# Mutating a minibinder against a peptidase C39-like domain

The target is a peptidase C39-like domain-containing protein from Gammaproteobacteria.

Target sequence: MPAAKKKQAFGFSCGAASLLCAAVELGGTLPAGLTATDALRTNMCEVELYKITSGAITGGVVKPFDPTKAGYSYPHNVALAARSLGLNVTIYMDGFLATALSVLYPQCEEQCIKAGFPVIHGKPPALAANRRALIVVTTFLIGLHYVMERPGGGYMDPNDGEDFADFKAMNGVSKAYGHTGITLVLEREVVV

Starting minibinder: NPFDMSPEELRLYMRILGLLRRAAAADGPEQERLLAEARRLAAEFHRRYPEYATQEKKPITGF

In silico complex, binder last:
Amino acid sequence: MPAAKKKQAFGFSCGAASLLCAAVELGGTLPAGLTATDALRTNMCEVELYKITSGAITGGVVKPFDPTKAGYSYPHNVALAARSLGLNVTIYMDGFLATALSVLYPQCEEQCIKAGFPVIHGKPPALAANRRALIVVTTFLIGLHYVMERPGGGYMDPNDGEDFADFKAMNGVSKAYGHTGITLVLEREVVV
Amino acid sequence: NPFDMSPEELRLYMRILGLLRRAAAADGPEQERLLAEARRLAAEFHRRYPEYATQEKKPITGF
């Protein structure tokens, strides 16, 4: 599977961009029938996913979707968007920080369970070759951000559309990412 | 403004976040006390502004 990277098109579309790259690497069904190359070269697929990951589709037809105003993507909506691409999602919530952050999102775990996704308390296992992870991180004091982790511990950060060898390299001196303990592990749905 | 948080909403939300950051740095009874206060304020926040609980509105902090 070719390595996929993409700079997010909008200030808060990191969940959609990370999911798109994971879907390309996992061989998921892409929105609008685009090829992997076109999905990564244009913003069309990211925008279609962002409608779902932002929760805008659940709001009905009265409000037109504006990706410059759609805001953050919550984990349950990213999981729903991943399911729409033929991907299975398991959500891991690890450690005290994930528990403490659930105070800000008291429905986060409940929404994932209600949407039909398994939620496991603990660290995810090391990623097998057929899996990718979306890592939920904080940025500085504020913000919700998503990055994609690959087997072997490499990352793609949609903030700049670049690959990094590990979390420390990605973080460097200019990004203050803190892992929330929330991880979405993605794999292609197996048809029996 | 995509998030539309009022100054009153933002002030309360940032107070909850501050408590959570302090709790993360604390331990034992102090950590428990800070988490309990954060939960109380978060419950009040979601009671006053139920649109954040239903995700009709999103905080600018992402949390």

Every structure and outcome here reflects a computer model's view of the interface, and none was measured in a lab.

## 1. Q55→K

The first mutation gave a binder loop a positive charge in place of a neutral amide. The starting design had no reliable placement on the target, so Q55 had no assignable partners.

Once Q55→K was introduced, the predicted interaction weakened. The mutant could not be placed reliably either, leaving no contacts to explain the drop, and the starting design remained the parent sequence.

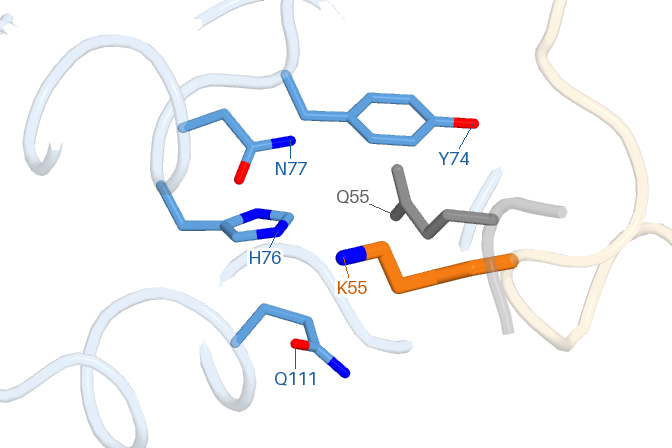
Q55→K near target Y74, H76, N77 and Q111, with the old side chain in gray, the new one in orange and target residues in blue. Throughout, dashed lines are the polar contacts of just the one model drawn; the text counts only contacts that most of the models share.

## 2. K57→Y

Binder K57, in the same loop and also without known partners, traded its flexible, charged side chain for an aromatic ring.

For this mutant, predicted affinity fell relative to the parent sequence. Tyrosine often anchors interfaces, but no convincing binding mode emerged, and the lysine stayed.

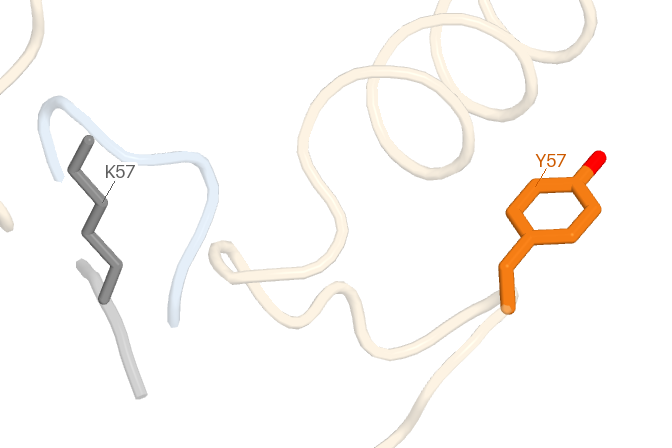
K57→Y, with no target residue close enough to draw.

## 3. P59→N

Binder P59, another loop residue with no established contacts, became asparagine.

The change seemed to hurt predicted binding and was dropped. Removing proline's ring may have loosened the loop, though with the binder's position unresolved, that is only a guess.

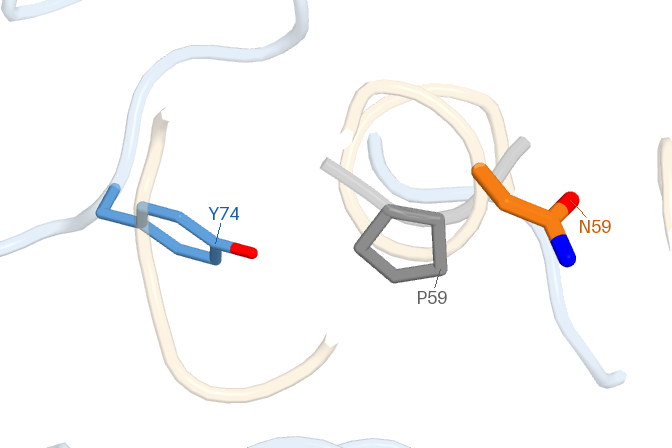
P59→N beside target Y74.

## 4. A24→K + I60→E

Two nonpolar binder residues took on charges: A24 in helix 1 and I60 in the C-terminal loop. Neither had a defined partner.

With both in place, the modelled interaction weakened, and the pair was discarded. Charges are costly to bury, but the docking was too uncertain to show whether that mattered.

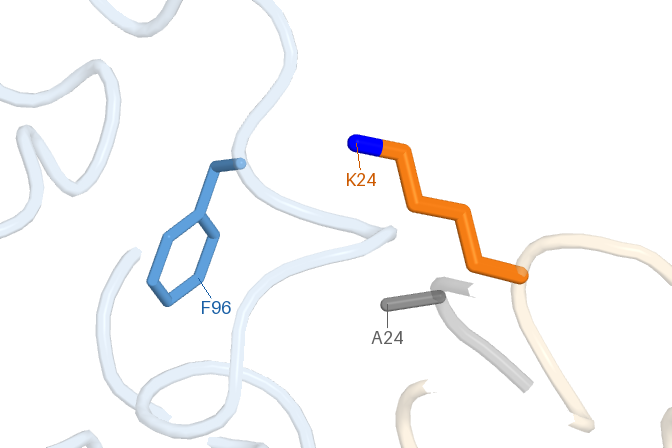
A24→K beside target F96.

## 5. R39→N + H46→S

In the binder's helix 2, R39 and H46, whose contacts were unknown, became smaller polar residues.

Expected affinity fell below that of the parent sequence, which was kept. Asparagine and serine are relatively poor helix formers, a possible cost, although there was still no trustworthy interface to inspect.

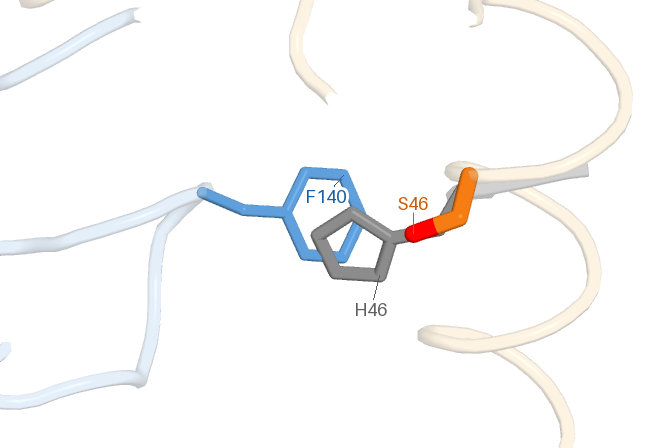
H46→S near target F140.

## 6. Y52→S + F63→Y

This mutant removed the ring of binder Y52 in helix 3 and added a hydroxyl to the terminal F63. Neither aromatic had a settled place on the target.

The pair appeared to harm computed binding and was set aside. The complex remained ill-defined, so contacts offer no explanation.

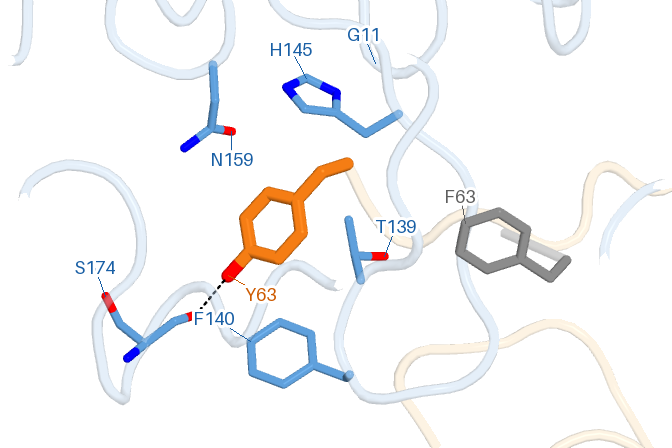
F63→Y among target residues including T139, F140 and H145.

## 7. R39→F + K58→E

Binder R39 in helix 2 became aromatic, while K58 in the C-terminal loop reversed its charge. No dependable contacts were known for either.

After these swaps, the predicted interaction weakened. The binder, now more negative, still found no clear site, and the parent sequence stood.

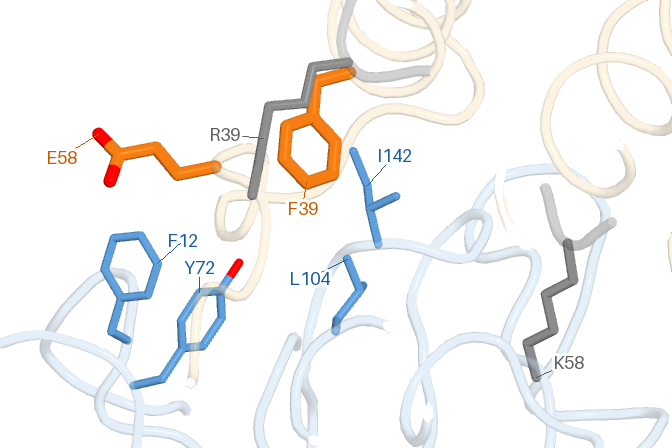
R39→F and K58→E with target F12, Y72, L104 and I142.

## 8. A53→M + T61→I

Binder A53 in helix 3 and T61 in the C-terminal loop, both without assigned partners, became larger hydrophobic residues.

Predicted affinity rose sharply, and the binder took up a well-defined position. M53 lay against target P106 and Q107, and its backbone hydrogen-bonded to target Q107 and Q111. I61 only grazed target Y72 and I142.

The added nonpolar surface probably helped seat the binder. M53 made the closer contacts, but the mutations came together and neither can take sole credit. This mutant became the parent sequence.

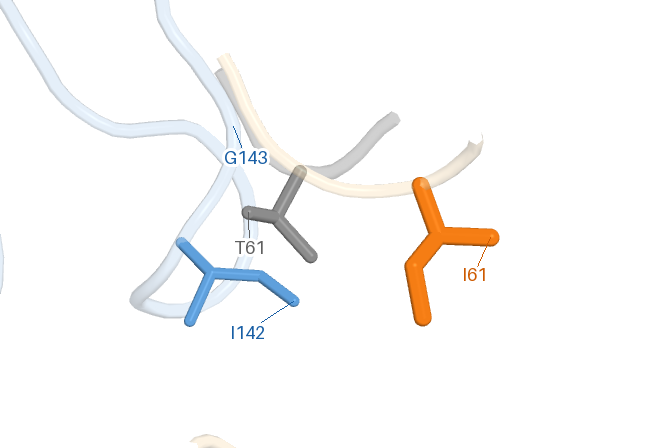
T61→I beside target I142 and G143.

## 9. A42→D + H46→N

Both mutations fell in the binder's helix 2. A42 had rested on target V103, while H46 touched target L104 and P106 and hydrogen-bonded to the L104 backbone.

This pair looked very damaging to predicted binding, and the binder lost its defined placement. Aspartate would press a charge against a greasy valine, and asparagine offers less packing surface than histidine, so either could have contributed. Neither was kept.

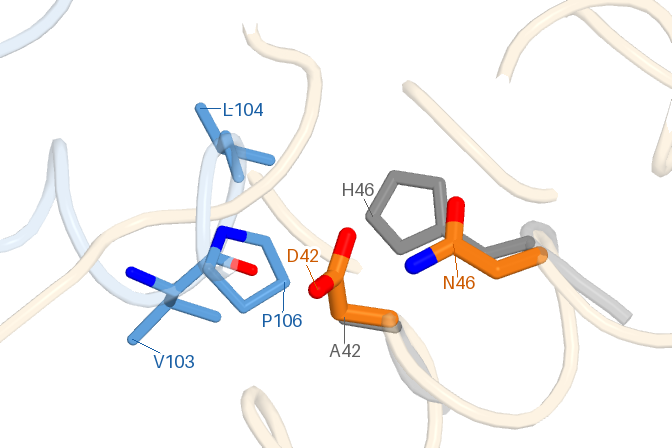
A42→D and H46→N with target V103, L104 and P106.

## 10. M53→L

Binder M53, the helix 3 residue lying against target P106 and Q107, became the shorter, branched leucine.

Once M53→L was introduced, the modelled interaction strengthened. L53 kept both packing partners and the backbone hydrogen bond to target Q107. The bond to target Q111 disappeared, as did the one from binder H46 to target L104.

A gain despite lost hydrogen bonds suggests that fit mattered more here, perhaps because leucine has less flexibility to give up on binding. L53 joined the parent sequence.

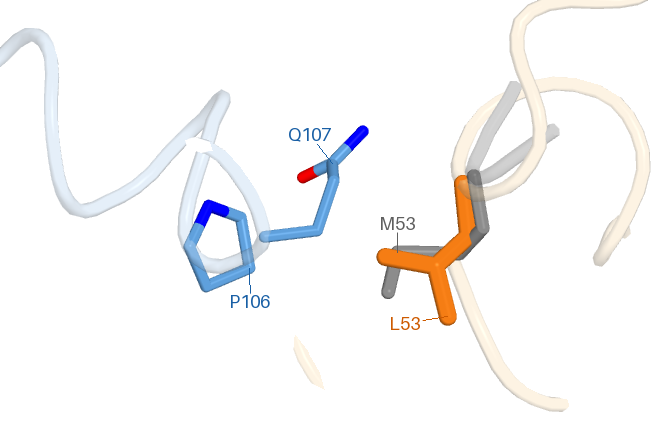
M53→L beside target P106 and Q107.

## 11. L12→A + H46→F

Binder L12 in helix 1, which had no consistent target contact, shrank to alanine. H46 in helix 2, which touched target P106, became phenylalanine.

For this mutant, computed affinity fell, and the parent sequence was retained. F46 reached both L104 and P106 on the target, so its contacts do not explain the loss. Trimming L12 may have weakened the binder's own packing, but that mutation was not tested alone.

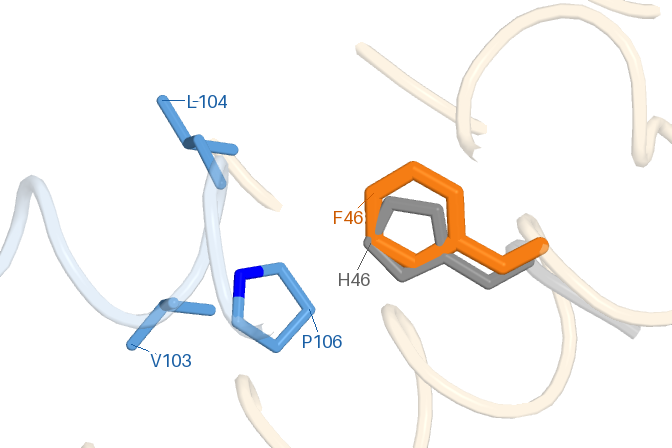
H46→F with target V103, L104 and P106.

## 12. P2→D + Y13→I

Binder P2, in the N-terminal loop, had sat against target K69 and G71, and Y13 in helix 1 against target L104. They became aspartate and isoleucine.

The combination seemed to hurt predicted binding badly and was rejected. Neither new residue held a lasting contact, and the binder shifted. Its L20 left target L104, while its A23 met target F96 and its H46 regained packing and a hydrogen bond with target L104. Those gains apparently could not replace what was lost.

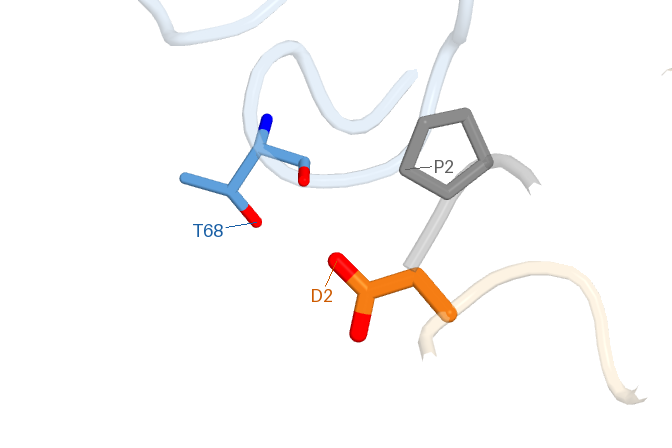
P2→D near target T68.

## 13. K58→I + P59→F

Two neighbors in the binder's C-terminal loop became bulky hydrophobics. K58 had lain along target G71, Y72 and Y74, hydrogen-bonding to the backbone of target S54, A70 and Y72. P59 had just brushed target Y74.

With these mutations, the predicted interaction weakened greatly. I58 still touched target G71 and Y72 but made no hydrogen bonds, F59 reached target L104, and binder I61 lost target Y72. New contacts from binder A23 and H46 to target F96 and L104 did not compensate.

Exposed backbone probably suits lysine's polar tip better than plain hydrocarbon, and proline may have shaped the loop. Both original residues stayed.

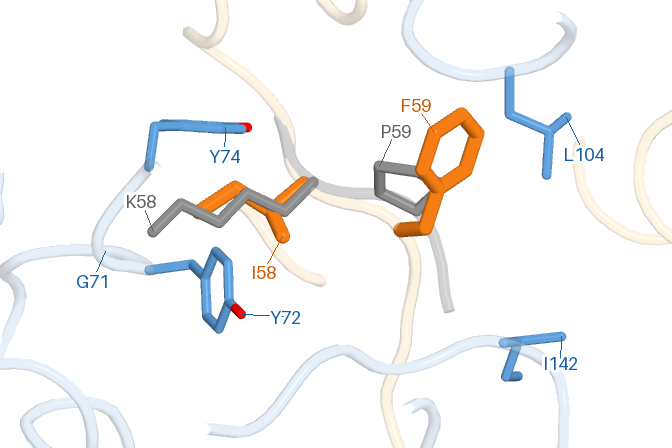
K58→I and P59→F with target G71, Y72, Y74, L104 and I142.

## 14. P2→K + I61→R

Positive charges went into the loops at both ends of the binder. P2 had contacted target K69 and G71, and I61 had nestled against target Y72 and G143.

Expected affinity fell steeply, and the mutant could no longer be placed with confidence. Lysine may have been repelled by target K69, or arginine may have suited isoleucine's niche poorly. The parent sequence was unchanged.

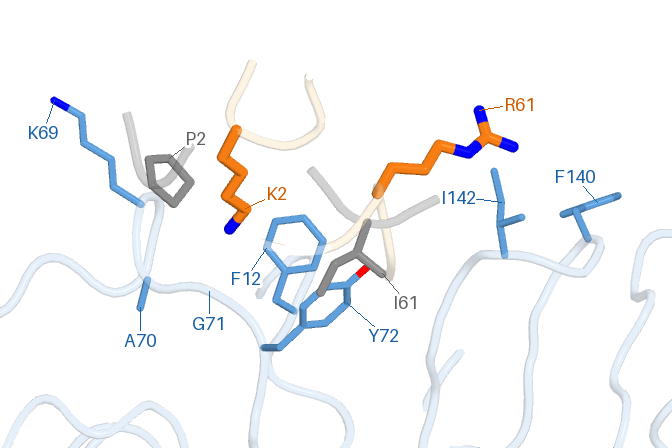
P2→K and I61→R with target residues including F12, K69, G71, Y72 and I142.

## 15. R21→L + E37→Q

This mutant removed two binder charges. R21 in helix 1 had leaned on target L141, whereas E37 in helix 2 had no regular partner.

The pair seemed to help predicted binding, although neither new residue kept a steady hold on the target. The binder shifted: its Y13 hydrogen-bonded to target Y105, its A23 met target F96, and its L35 met target T99. In exchange, binder F3 left target F12, and binder Q55 and K58 lost hydrogen bonds to target Q111 and S54, respectively.

The benefit was probably indirect, arising from how the helices sat. Both mutations were carried forward.

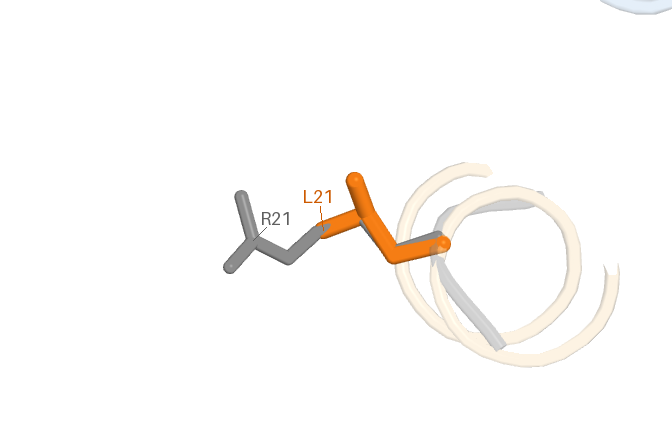
R21→L, with no target residue near enough to show.

## 16. H46→F + E56→K

In the current parent sequence, H46 in helix 2 touched target P106 and again hydrogen-bonded to the target's L104 backbone. It became phenylalanine, while binder E56, a loop residue without stable contacts, reversed its charge.

Once both were introduced, the predicted interaction strengthened, and they were kept. F46 rested on target P106, and K56 found no consistent partner. Binder Q55 recovered its hydrogen bond to target Q111, and binder I61 reached target L104. Binder A42 left target V103, and hydrogen bonds from binder Y13 and Y52 to target Y105 and Q107 disappeared.

An aromatic ring is a plausible match for proline, yet H46→F had also appeared in the unsuccessful mutant 11. The accompanying mutation or the changed parent sequence could account for the difference.

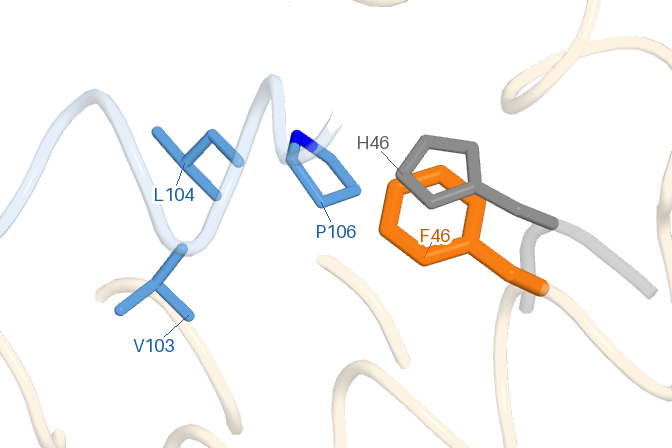
H46→F beside target V103, L104 and P106.

## The final design and what the target favors

Mutant 16 was the best design, with far better predicted binding than the start and a confidently modelled interface. It carried R21→L + E37→Q + H46→F + A53→L + E56→K + T61→I.

Final sequence: NPFDMSPEELRLYMRILGLLLRAAAADGPEQERLLAQARRLAAEFFRRYPEYLTQKKKPIIGF

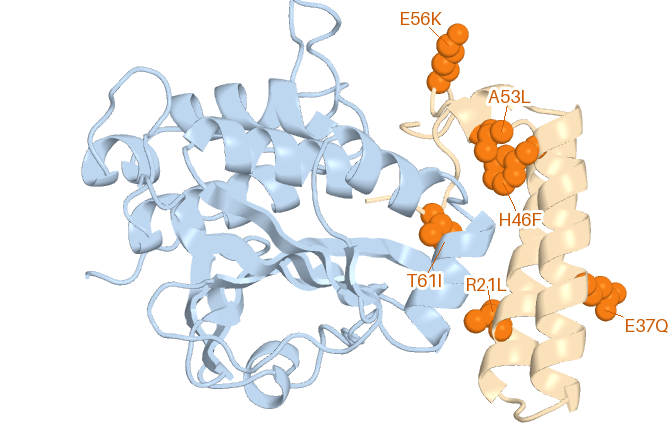
The final complex, with the target in pale blue, the binder in pale orange and side chains that differ from the start as orange spheres.

The predictions favor largely nonpolar cover for the target's F96 to P106 stretch. Binder Y13, L17 and L20 gathered around target L104, binder A23, A24 and Q31 met target F96, and binder L35 covered target T99. At target P106 and Q107, the clearest preference was for leucine over methionine at binder position 53. A ring, histidine or phenylalanine, fitted position 46.

They also favor a tail with both polar and hydrophobic contacts. Binder Q55 hydrogen-bonded to target Q111, and binder K58 and P59 followed target Y72. Binder I61 lay among target L104, I142 and L144, while binder F63 occupied a site including target Y74, Y105, V136 and Y146, suggesting a place for an aromatic.

The changes to avoid, judging from paired mutations, are charges at binder positions 2, 42 and 61, smaller side chains at 13 and 46, and bulky hydrophobics in place of K58 and P59.